Interviewer: The target is a phage tail assembly protein from Roseomonas.

Target sequence: MSDDTEEAAFPATLTITLDPPVHFSGKDYTEVTLREPSTQQFADAQDLGGIRSVQHLVHVVGGVPKAVAALIPISKTMQADAFFAHFTRPAPATSRR

Starting binder sequence: ESEAEELIKMLKAFGEANPKLREILEEFIKFLKEVVKKYGEKSPPFKFMSNFAKDFLESLKKQ

Structure prediction before any mutation:
Amino acid sequence: MSDDTEEAAFPATLTITLDPPVHFSGKDYTEVTLREPSTQQFADAQDLGGIRSVQHLVHVVGGVPKAVAALIPISKTMQADAFFAHFTRPAPATSRR
Amino acid sequence: ESEAEELIKMLKAFGEANPKLREILEEFIKFLKEVVKKYGEKSPPFKFMSNFAKDFLESLKKQ
């Protein structure tokens, strides 16, 4: 009954709520919206390491300062990691045609 | 024996040794299991998440 959540389960965007807000340079950041990175954004991130790669993607994709991306709680950074990981899957060859 | 099972085992061990991180690591393990179930442990999504996890674990060992 509640079993079709996976059909449209992979969203085009992910909104990370920052609670408490991240304060930086006189501004409070309450959320970050992520979407599929470009190929160049992935390439730039790959040389940084696992955690720093995700922080970089949050910075460039989410449009927040690098310092804000570095201050996001680790649980939210792990959520972003899982979100970005989905875009690395191979294109399905067996899609509907 | 599988890479995913070994990684999950390491993450669980860290959570047991570091109670402050237990809930965070359990949630990450949930995401890893979902990725393995859907795409397999040789998949690019799993490799991306495992690189994150390994880096995270290495940073904890240095503290």

Designer: All structures and binding effects here are predicted from modelled interfaces, not measured.

Interviewer: Binder Phe31, in helix 2, rests against target Ala82. How is predicted binding affected by Phe31 to Met?

Designer: Positively, by a large margin, and this candidate becomes the parent sequence. Met31 keeps that contact and adds target Met78, probably because a flexible side chain can reach where a rigid ring cannot.

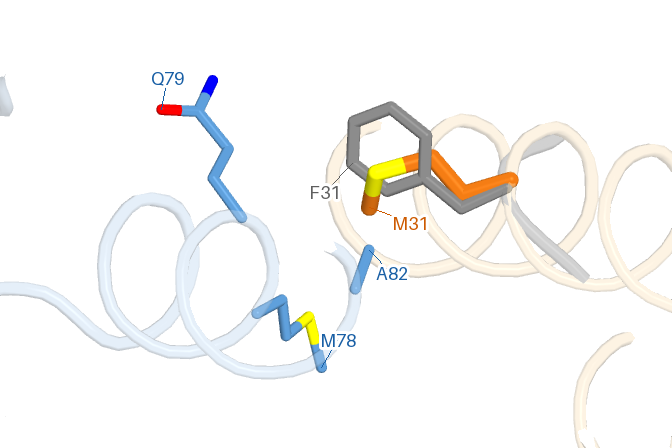
Phe31 to Met, with the old side chain gray, the new one orange, and target Met78, Gln79 and Ala82 blue. These views use one predicted model apiece and draw its polar contacts as dashes; the text goes by what most predictions agree on, which may be fewer bonds.

Interviewer: In binder helix 3, Pro45 touches target Ala85, Thr88 and Arg89, Asp55 hydrogen-bonds to the backbone of target Gly50 and Ile51, and Phe56 meets target Ile51, Ile74 and Met78. Are Pro45 to Phe, Asp55 to Trp and Phe56 to Ile together a predicted improvement?

Designer: No, a large step backward. The binder cannot be placed reliably on the target, and no single change can be blamed.

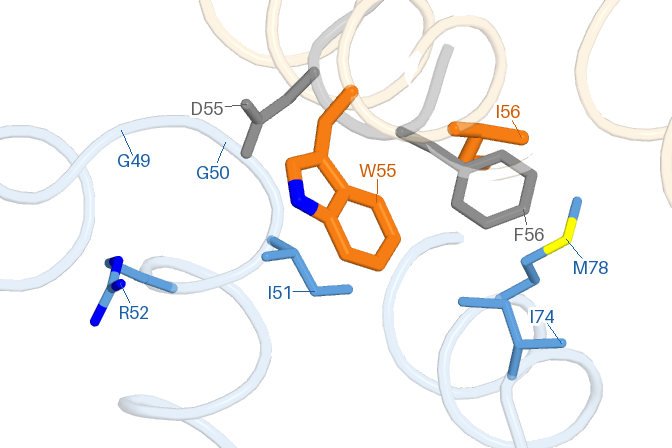
Asp55 to Trp and Phe56 to Ile, with target Gly50, Ile51, Ile74 and Met78.

Interviewer: Binder Phe28 lies against target Met78. Would Phe28 to Tyr tighten or loosen the modelled grip?

Designer: Neither, likely, so the parent sequence stays. Tyr28 keeps the contact and hydrogen-bonds to target Asp81, but that bond may only repay the cost of taking both groups out of water.

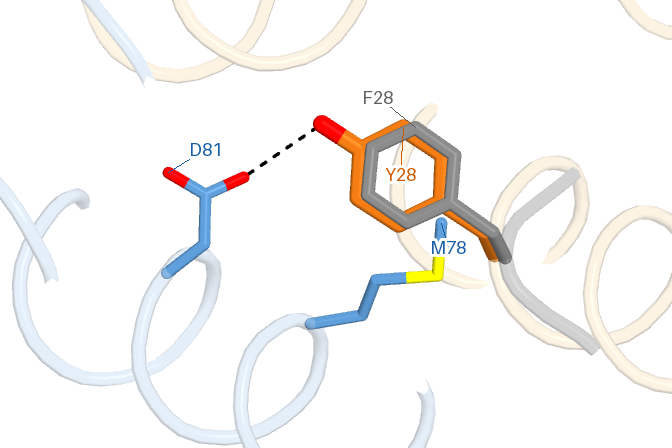
Phe28 to Tyr, with target Met78 and Asp81.

Interviewer: Binder Phe14, in helix 1, has no consistent target contact. Does Phe14 to Glu, combined with Phe28 to Tyr, improve binding, or is it a liability?

Designer: It improves predicted binding, and both changes carry forward. Tyr28 again bonds to target Asp81, and binder Phe48 now reaches target Leu57. Since Tyr28 alone is neutral, Glu14 or the pairing seems responsible, perhaps indirectly, as Glu14 also stays off the target.

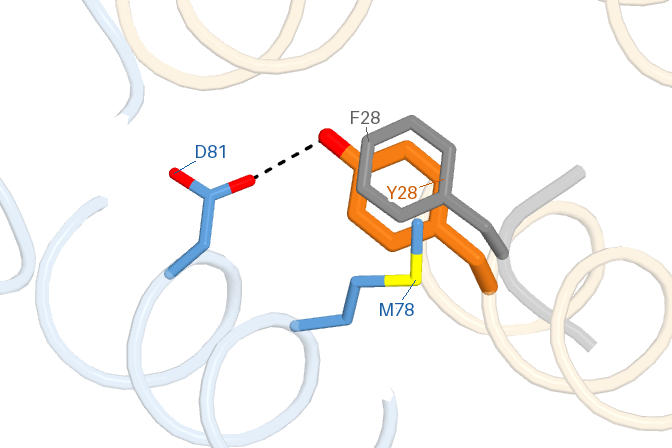
Phe28 to Tyr, beside target Met78 and Asp81.

Interviewer: With binder Tyr28 engaging target Met78 and Asp81, is Tyr28 to Val worth synthesizing for tighter binding?

Designer: No, it is expected to bind far worse, and its placement is uncertain. Valine is probably too short to cover target Met78 as either aromatic ring does.

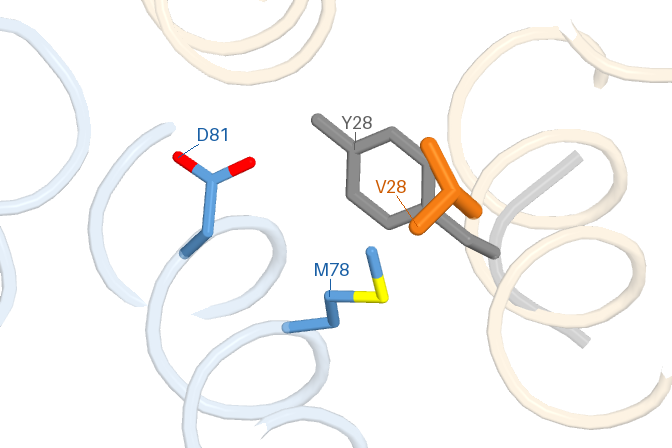
Tyr28 to Val, laid onto the parent sequence's pose, with target Met78 and Asp81.

Interviewer: Binder Phe52 sits among target Gly50, Ile51, Val54, Thr77, Met78 and Asp81, while binder Asp55 bonds to the target backbone at Gly50 and Ile51. How do Phe52 to Val and Asp55 to His affect predicted binding?

Designer: Very negatively. Val52 loses target Thr77 and Met78, His55 loses the bond to target Gly50, and contacts shift elsewhere. Both thinner packing and poorer hydrogen bonding could contribute.

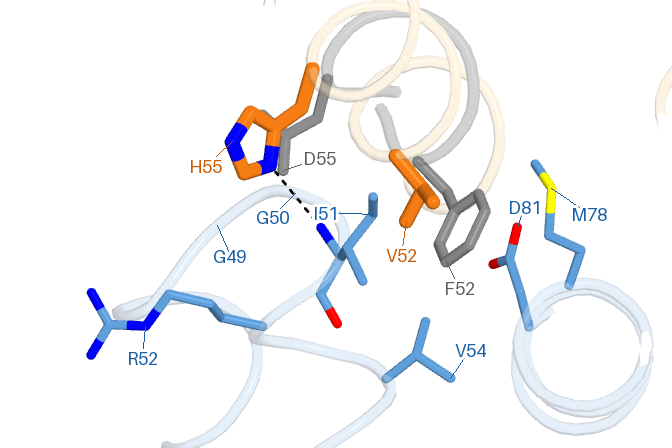
Phe52 to Val and Asp55 to His, with target Gly50, Ile51, Val54, Met78 and Asp81.

Interviewer: Binder Pro45 nestles against target Ala85, Thr88 and Arg89. Is Pro45 to Leu predicted to improve on the parent sequence?

Designer: No, it is a big step backward, with no dependable bound arrangement. Proline's compact ring may both fit this spot and shape the beginning of helix 3.

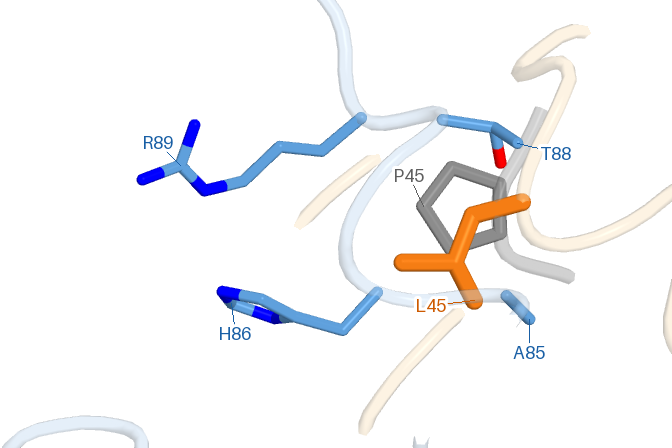
Pro45 to Leu, with target Ala85, His86, Thr88 and Arg89.

Interviewer: Binder Ile24 touches target Ile74, Ser75 and Met78. Binder Phe48 is surrounded by target Phe42, Val54, Leu57, Asp81, Phe84, Ala85 and Thr88. Would Ile24 to Ser with Phe48 to Tyr tighten or loosen the grip?

Designer: Loosen it, according to the prediction. Ser24 retains only target Ser75, and Tyr48 loses target Val54 and Leu57. Each brings a hydroxyl to a largely nonpolar surface, so either could be costly.

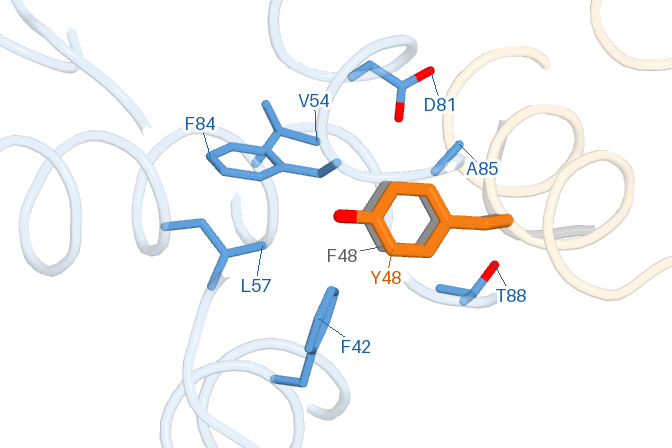
Phe48 to Tyr, with target Phe42, Val54, Leu57 and Phe84.

Interviewer: Binder Phe56 leans on target Ile74 and Met78. Does Phe56 to His help, or is it a liability?

Designer: It's a serious predicted liability, leaving the binder without a reliable position. Histidine's smaller, polar ring probably suits these greasy side chains poorly.

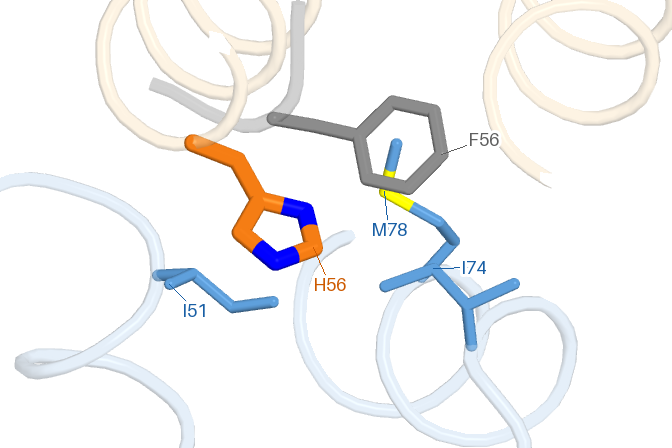
Phe56 to His, with target Ile51, Ile74 and Met78.

Interviewer: Binder Asn51 only grazes target Gly50. Is a candidate pairing Asn51 to Gly with Phe56 to Val, at that same greasy patch, worth making?

Designer: No, its computed binding is far worse. Val56 touches target Ile51 instead of Ile74 and Met78, and binder helix 2 loses contacts too. Valine may lack the reach, and glycine may destabilize helix 3.

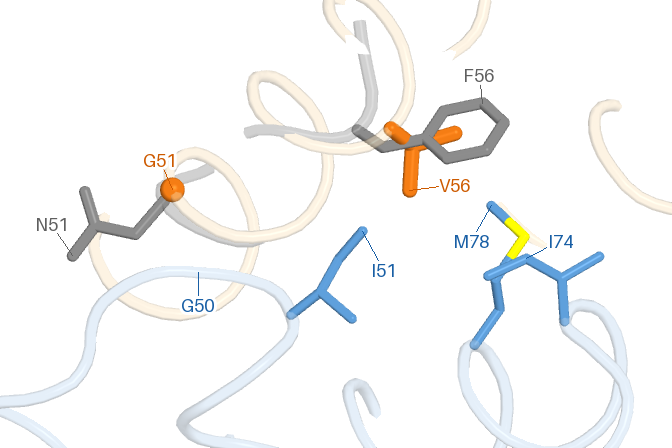
Phe56 to Val and Asn51 to Gly, with target Gly50, Ile51, Ile74 and Met78.

Interviewer: Binder Lys38 brushes target His86, Phe48 fills the pocket around target Phe42, and Met49 covers target Ala82 and Ala85. How is binding affected by Lys38 to Leu, Phe48 to Val and Met49 to Asn?

Designer: Very negatively in the prediction, which gives no trustworthy arrangement to inspect. Losing nonpolar bulk from helix 3 is a plausible cause, though the changes cannot be separated.

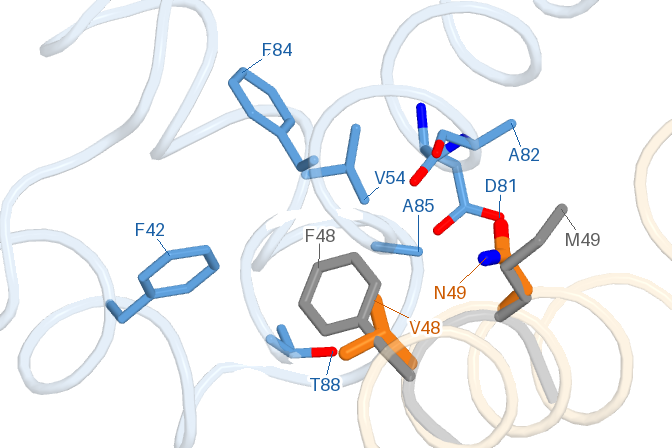
Phe48 to Val and Met49 to Asn, laid onto the parent sequence's pose, with target Phe42, Val54, Ala82 and Ala85.

Interviewer: Binder Ile24 contacts target Ile74, Ser75 and Met78, while binder Glu41, in a loop, and Ser59, in helix 3, make no lasting contact. Are Ile24 to Leu, Glu41 to Pro and Ser59 to Gln a predicted improvement?

Designer: Yes, an improvement, and all three enter the parent sequence. Leu24 has the same partners, Pro41 stays off the target, and Gln59 just skims target Ile51. The contacts don't explain the gain, although proline might stiffen the loop.

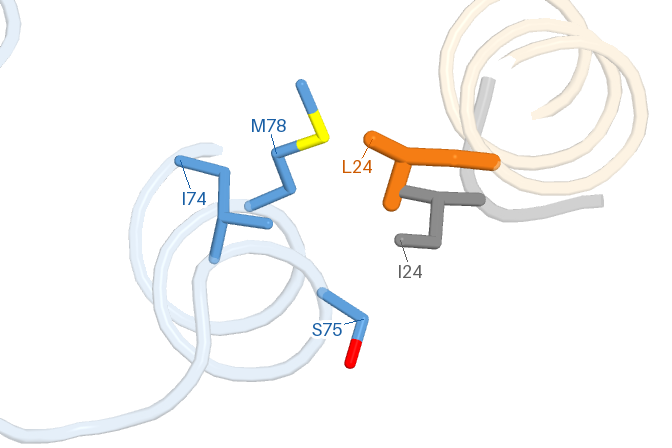
Ile24 to Leu, with target Ile74, Ser75 and Met78.

Interviewer: Binder Met31 now touches target Met78, Gln79 and Ala82. Would Met31 to Leu tighten or loosen the modelled grip?

Designer: Loosen it. Leu31 keeps only target Ala82. Like phenylalanine here, it misses target Met78, suggesting that methionine's long, unbranched shape matters beyond its greasiness.

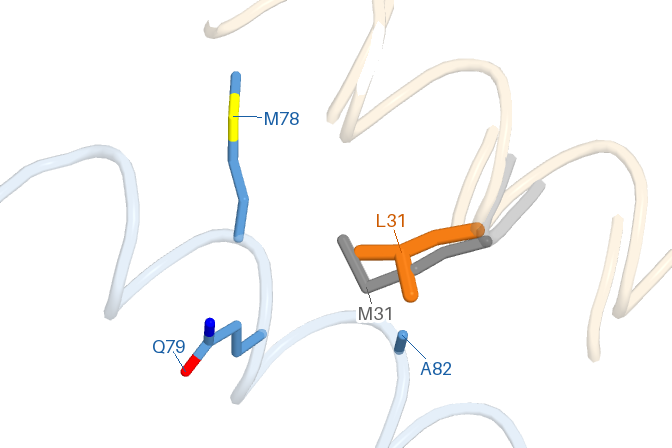
Met31 to Leu, with target Met78, Gln79 and Ala82.

Interviewer: Binder Val36, in helix 2, has no regular contact with the target. Does Val36 to Ile improve binding, or is it a liability?

Designer: Neither; it's predicted to be neutral, so valine stays. Ile36 doesn't engage the target either, which probably explains why the extra carbon matters little.

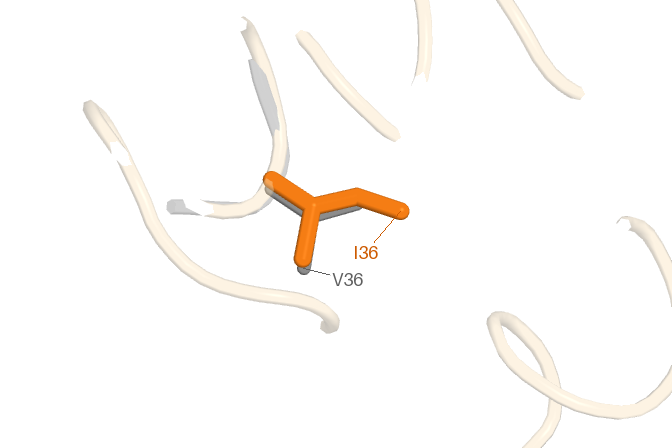
Val36 to Ile, with no target residue near enough to draw.

Interviewer: Binder Leu24 and Phe56 both touch target Ile74 and Met78, and binder Phe48 occupies its pocket. Is a candidate with Leu24 to Val, Phe48 to Val and Phe56 to Leu worth synthesizing?

Designer: No, expect much weaker binding. Val24 loses target Ile74, Val48 keeps only target Ala85, and Leu56 trades target Met78 for Ile51. All remain nonpolar, so their combined loss of size and fit is the likely trouble.

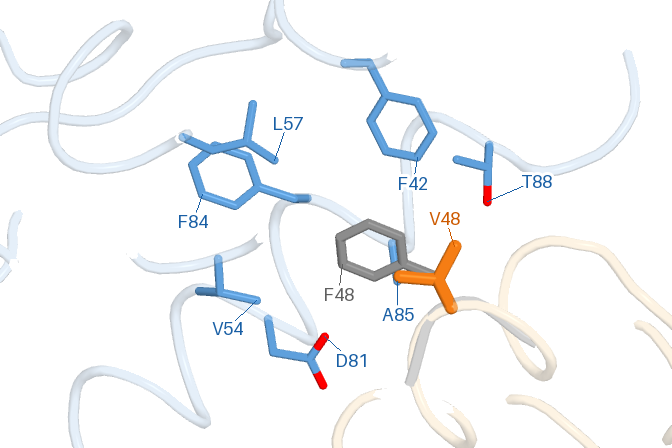
Phe48 to Val, with target Phe42, Val54, Leu57, Phe84 and Ala85.

Interviewer: Binder Leu24, Tyr28 and Met31 all meet target Met78. How is predicted binding affected by Leu24 to Ile, Tyr28 to Phe and Met31 to Phe, which restore their starting identities?

Designer: Negatively, and heavily so. Ile24 misses target Ile74, Phe28 cannot bond to target Asp81, and Phe31 loses target Met78. The earlier single changes point toward position 31, but this candidate doesn't isolate it.

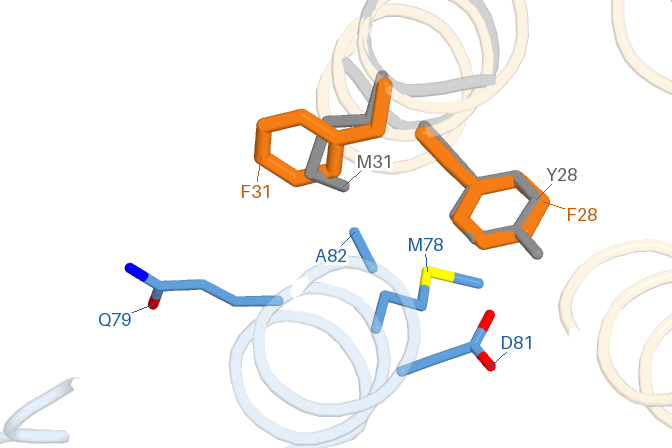
Met31 to Phe and Tyr28 to Phe, with target Met78, Gln79, Asp81 and Ala82.

Interviewer: Binder Tyr39 hydrogen-bonds to target His86 and lies against target Arg89, while binder Phe56 covers target Ile74 and Met78. Is Tyr39 to Arg with Phe56 to Val a predicted improvement?

Designer: No, a major step backward. Arg39 keeps the bond but loses target Arg89, whose like charge may repel it. Val56 touches target Ile51 and Met78 but again misses Ile74. Either change could contribute.

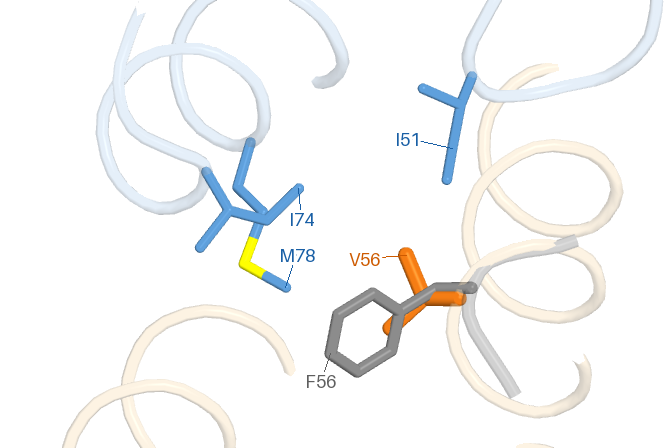
Phe56 to Val, with target Ile51, Ile74 and Met78.

Interviewer: Binder Tyr28 bonds to target Asp81, Pro45 meets target Ala85, Thr88 and Arg89, and Phe48 fills its pocket. Would Tyr28 to Phe, Pro45 to Ser and Phe48 to Leu tighten or loosen the grip?

Designer: Loosen it greatly, as modelled. Phe28 gives up the bond, and Leu48 retains only target Phe42, Phe84 and Ala85. Ser45 hydrogen-bonds with target Ala85 and Thr88 but loses target Arg89. The new bonds apparently cannot offset those losses.

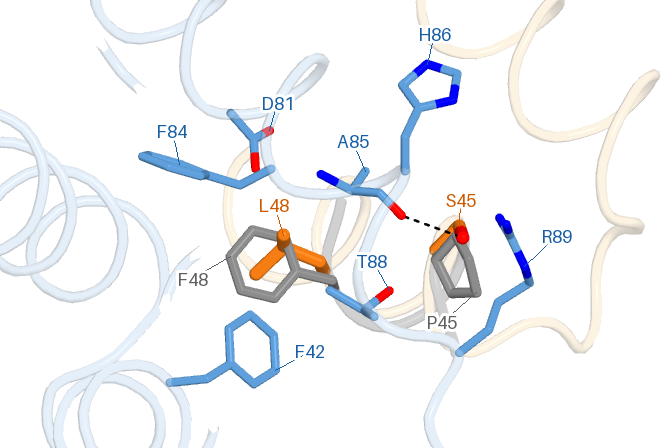
Phe48 to Leu and Pro45 to Ser, with target Phe42, Phe84, Ala85, Thr88 and Arg89.

Interviewer: Which candidate comes out best overall?

Designer: The one carrying Phe14 to Glu, Ile24 to Leu, Phe28 to Tyr, Phe31 to Met, Glu41 to Pro and Ser59 to Gln. It is predicted to bind far better than the start, with a confidently modelled interface.

Its sequence: ESEAEELIKMLKAEGEANPKLRELLEEYIKMLKEVVKKYGPKSPPFKFMSNFAKDFLEQLKKQ

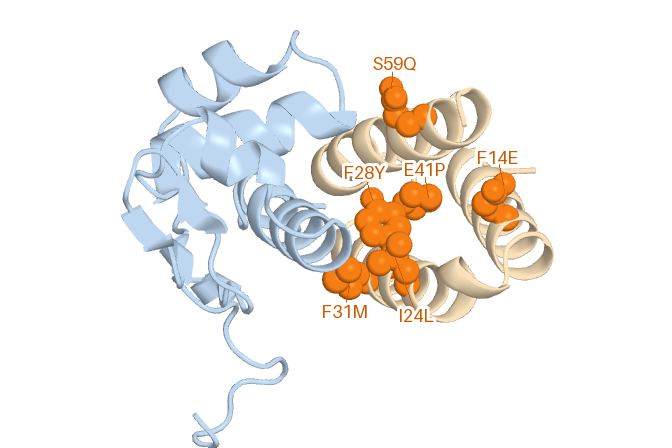
The whole final complex, with the target pale blue, the binder pale orange, and side chains that differ from the start as orange spheres.

Interviewer: What does this target want from a binder?

Designer: The predictions favor close nonpolar packing from helices 2 and 3, especially around target Met78. On binder helix 2, that means flexible methionine at 31, a residue like leucine at 24, and an aromatic ring at 28. On helix 3, they favor phenylalanines: Phe48 in the pocket lined by target Phe42, Val54, Leu57 and Phe84, Phe52 between target Ile51 and Met78, and Phe56 against target Ile74 and Met78.

They also favor keeping binder Pro45 beside target Thr88 and Arg89. The best candidate retains Met49 over target Ala82 and Ala85, along with hydrogen bonds from Tyr39 to target His86, from the Pro44 backbone to target Thr88, and from Asp55 to the target backbone at Gly50 and Ile51, though none of these is examined alone.

The clearest things to avoid are valine at binder position 28, phenylalanine or leucine at 31, leucine at 45 and histidine at 56. Combinations that shrink the helix 3 phenylalanines or make them more polar also consistently weaken predicted binding.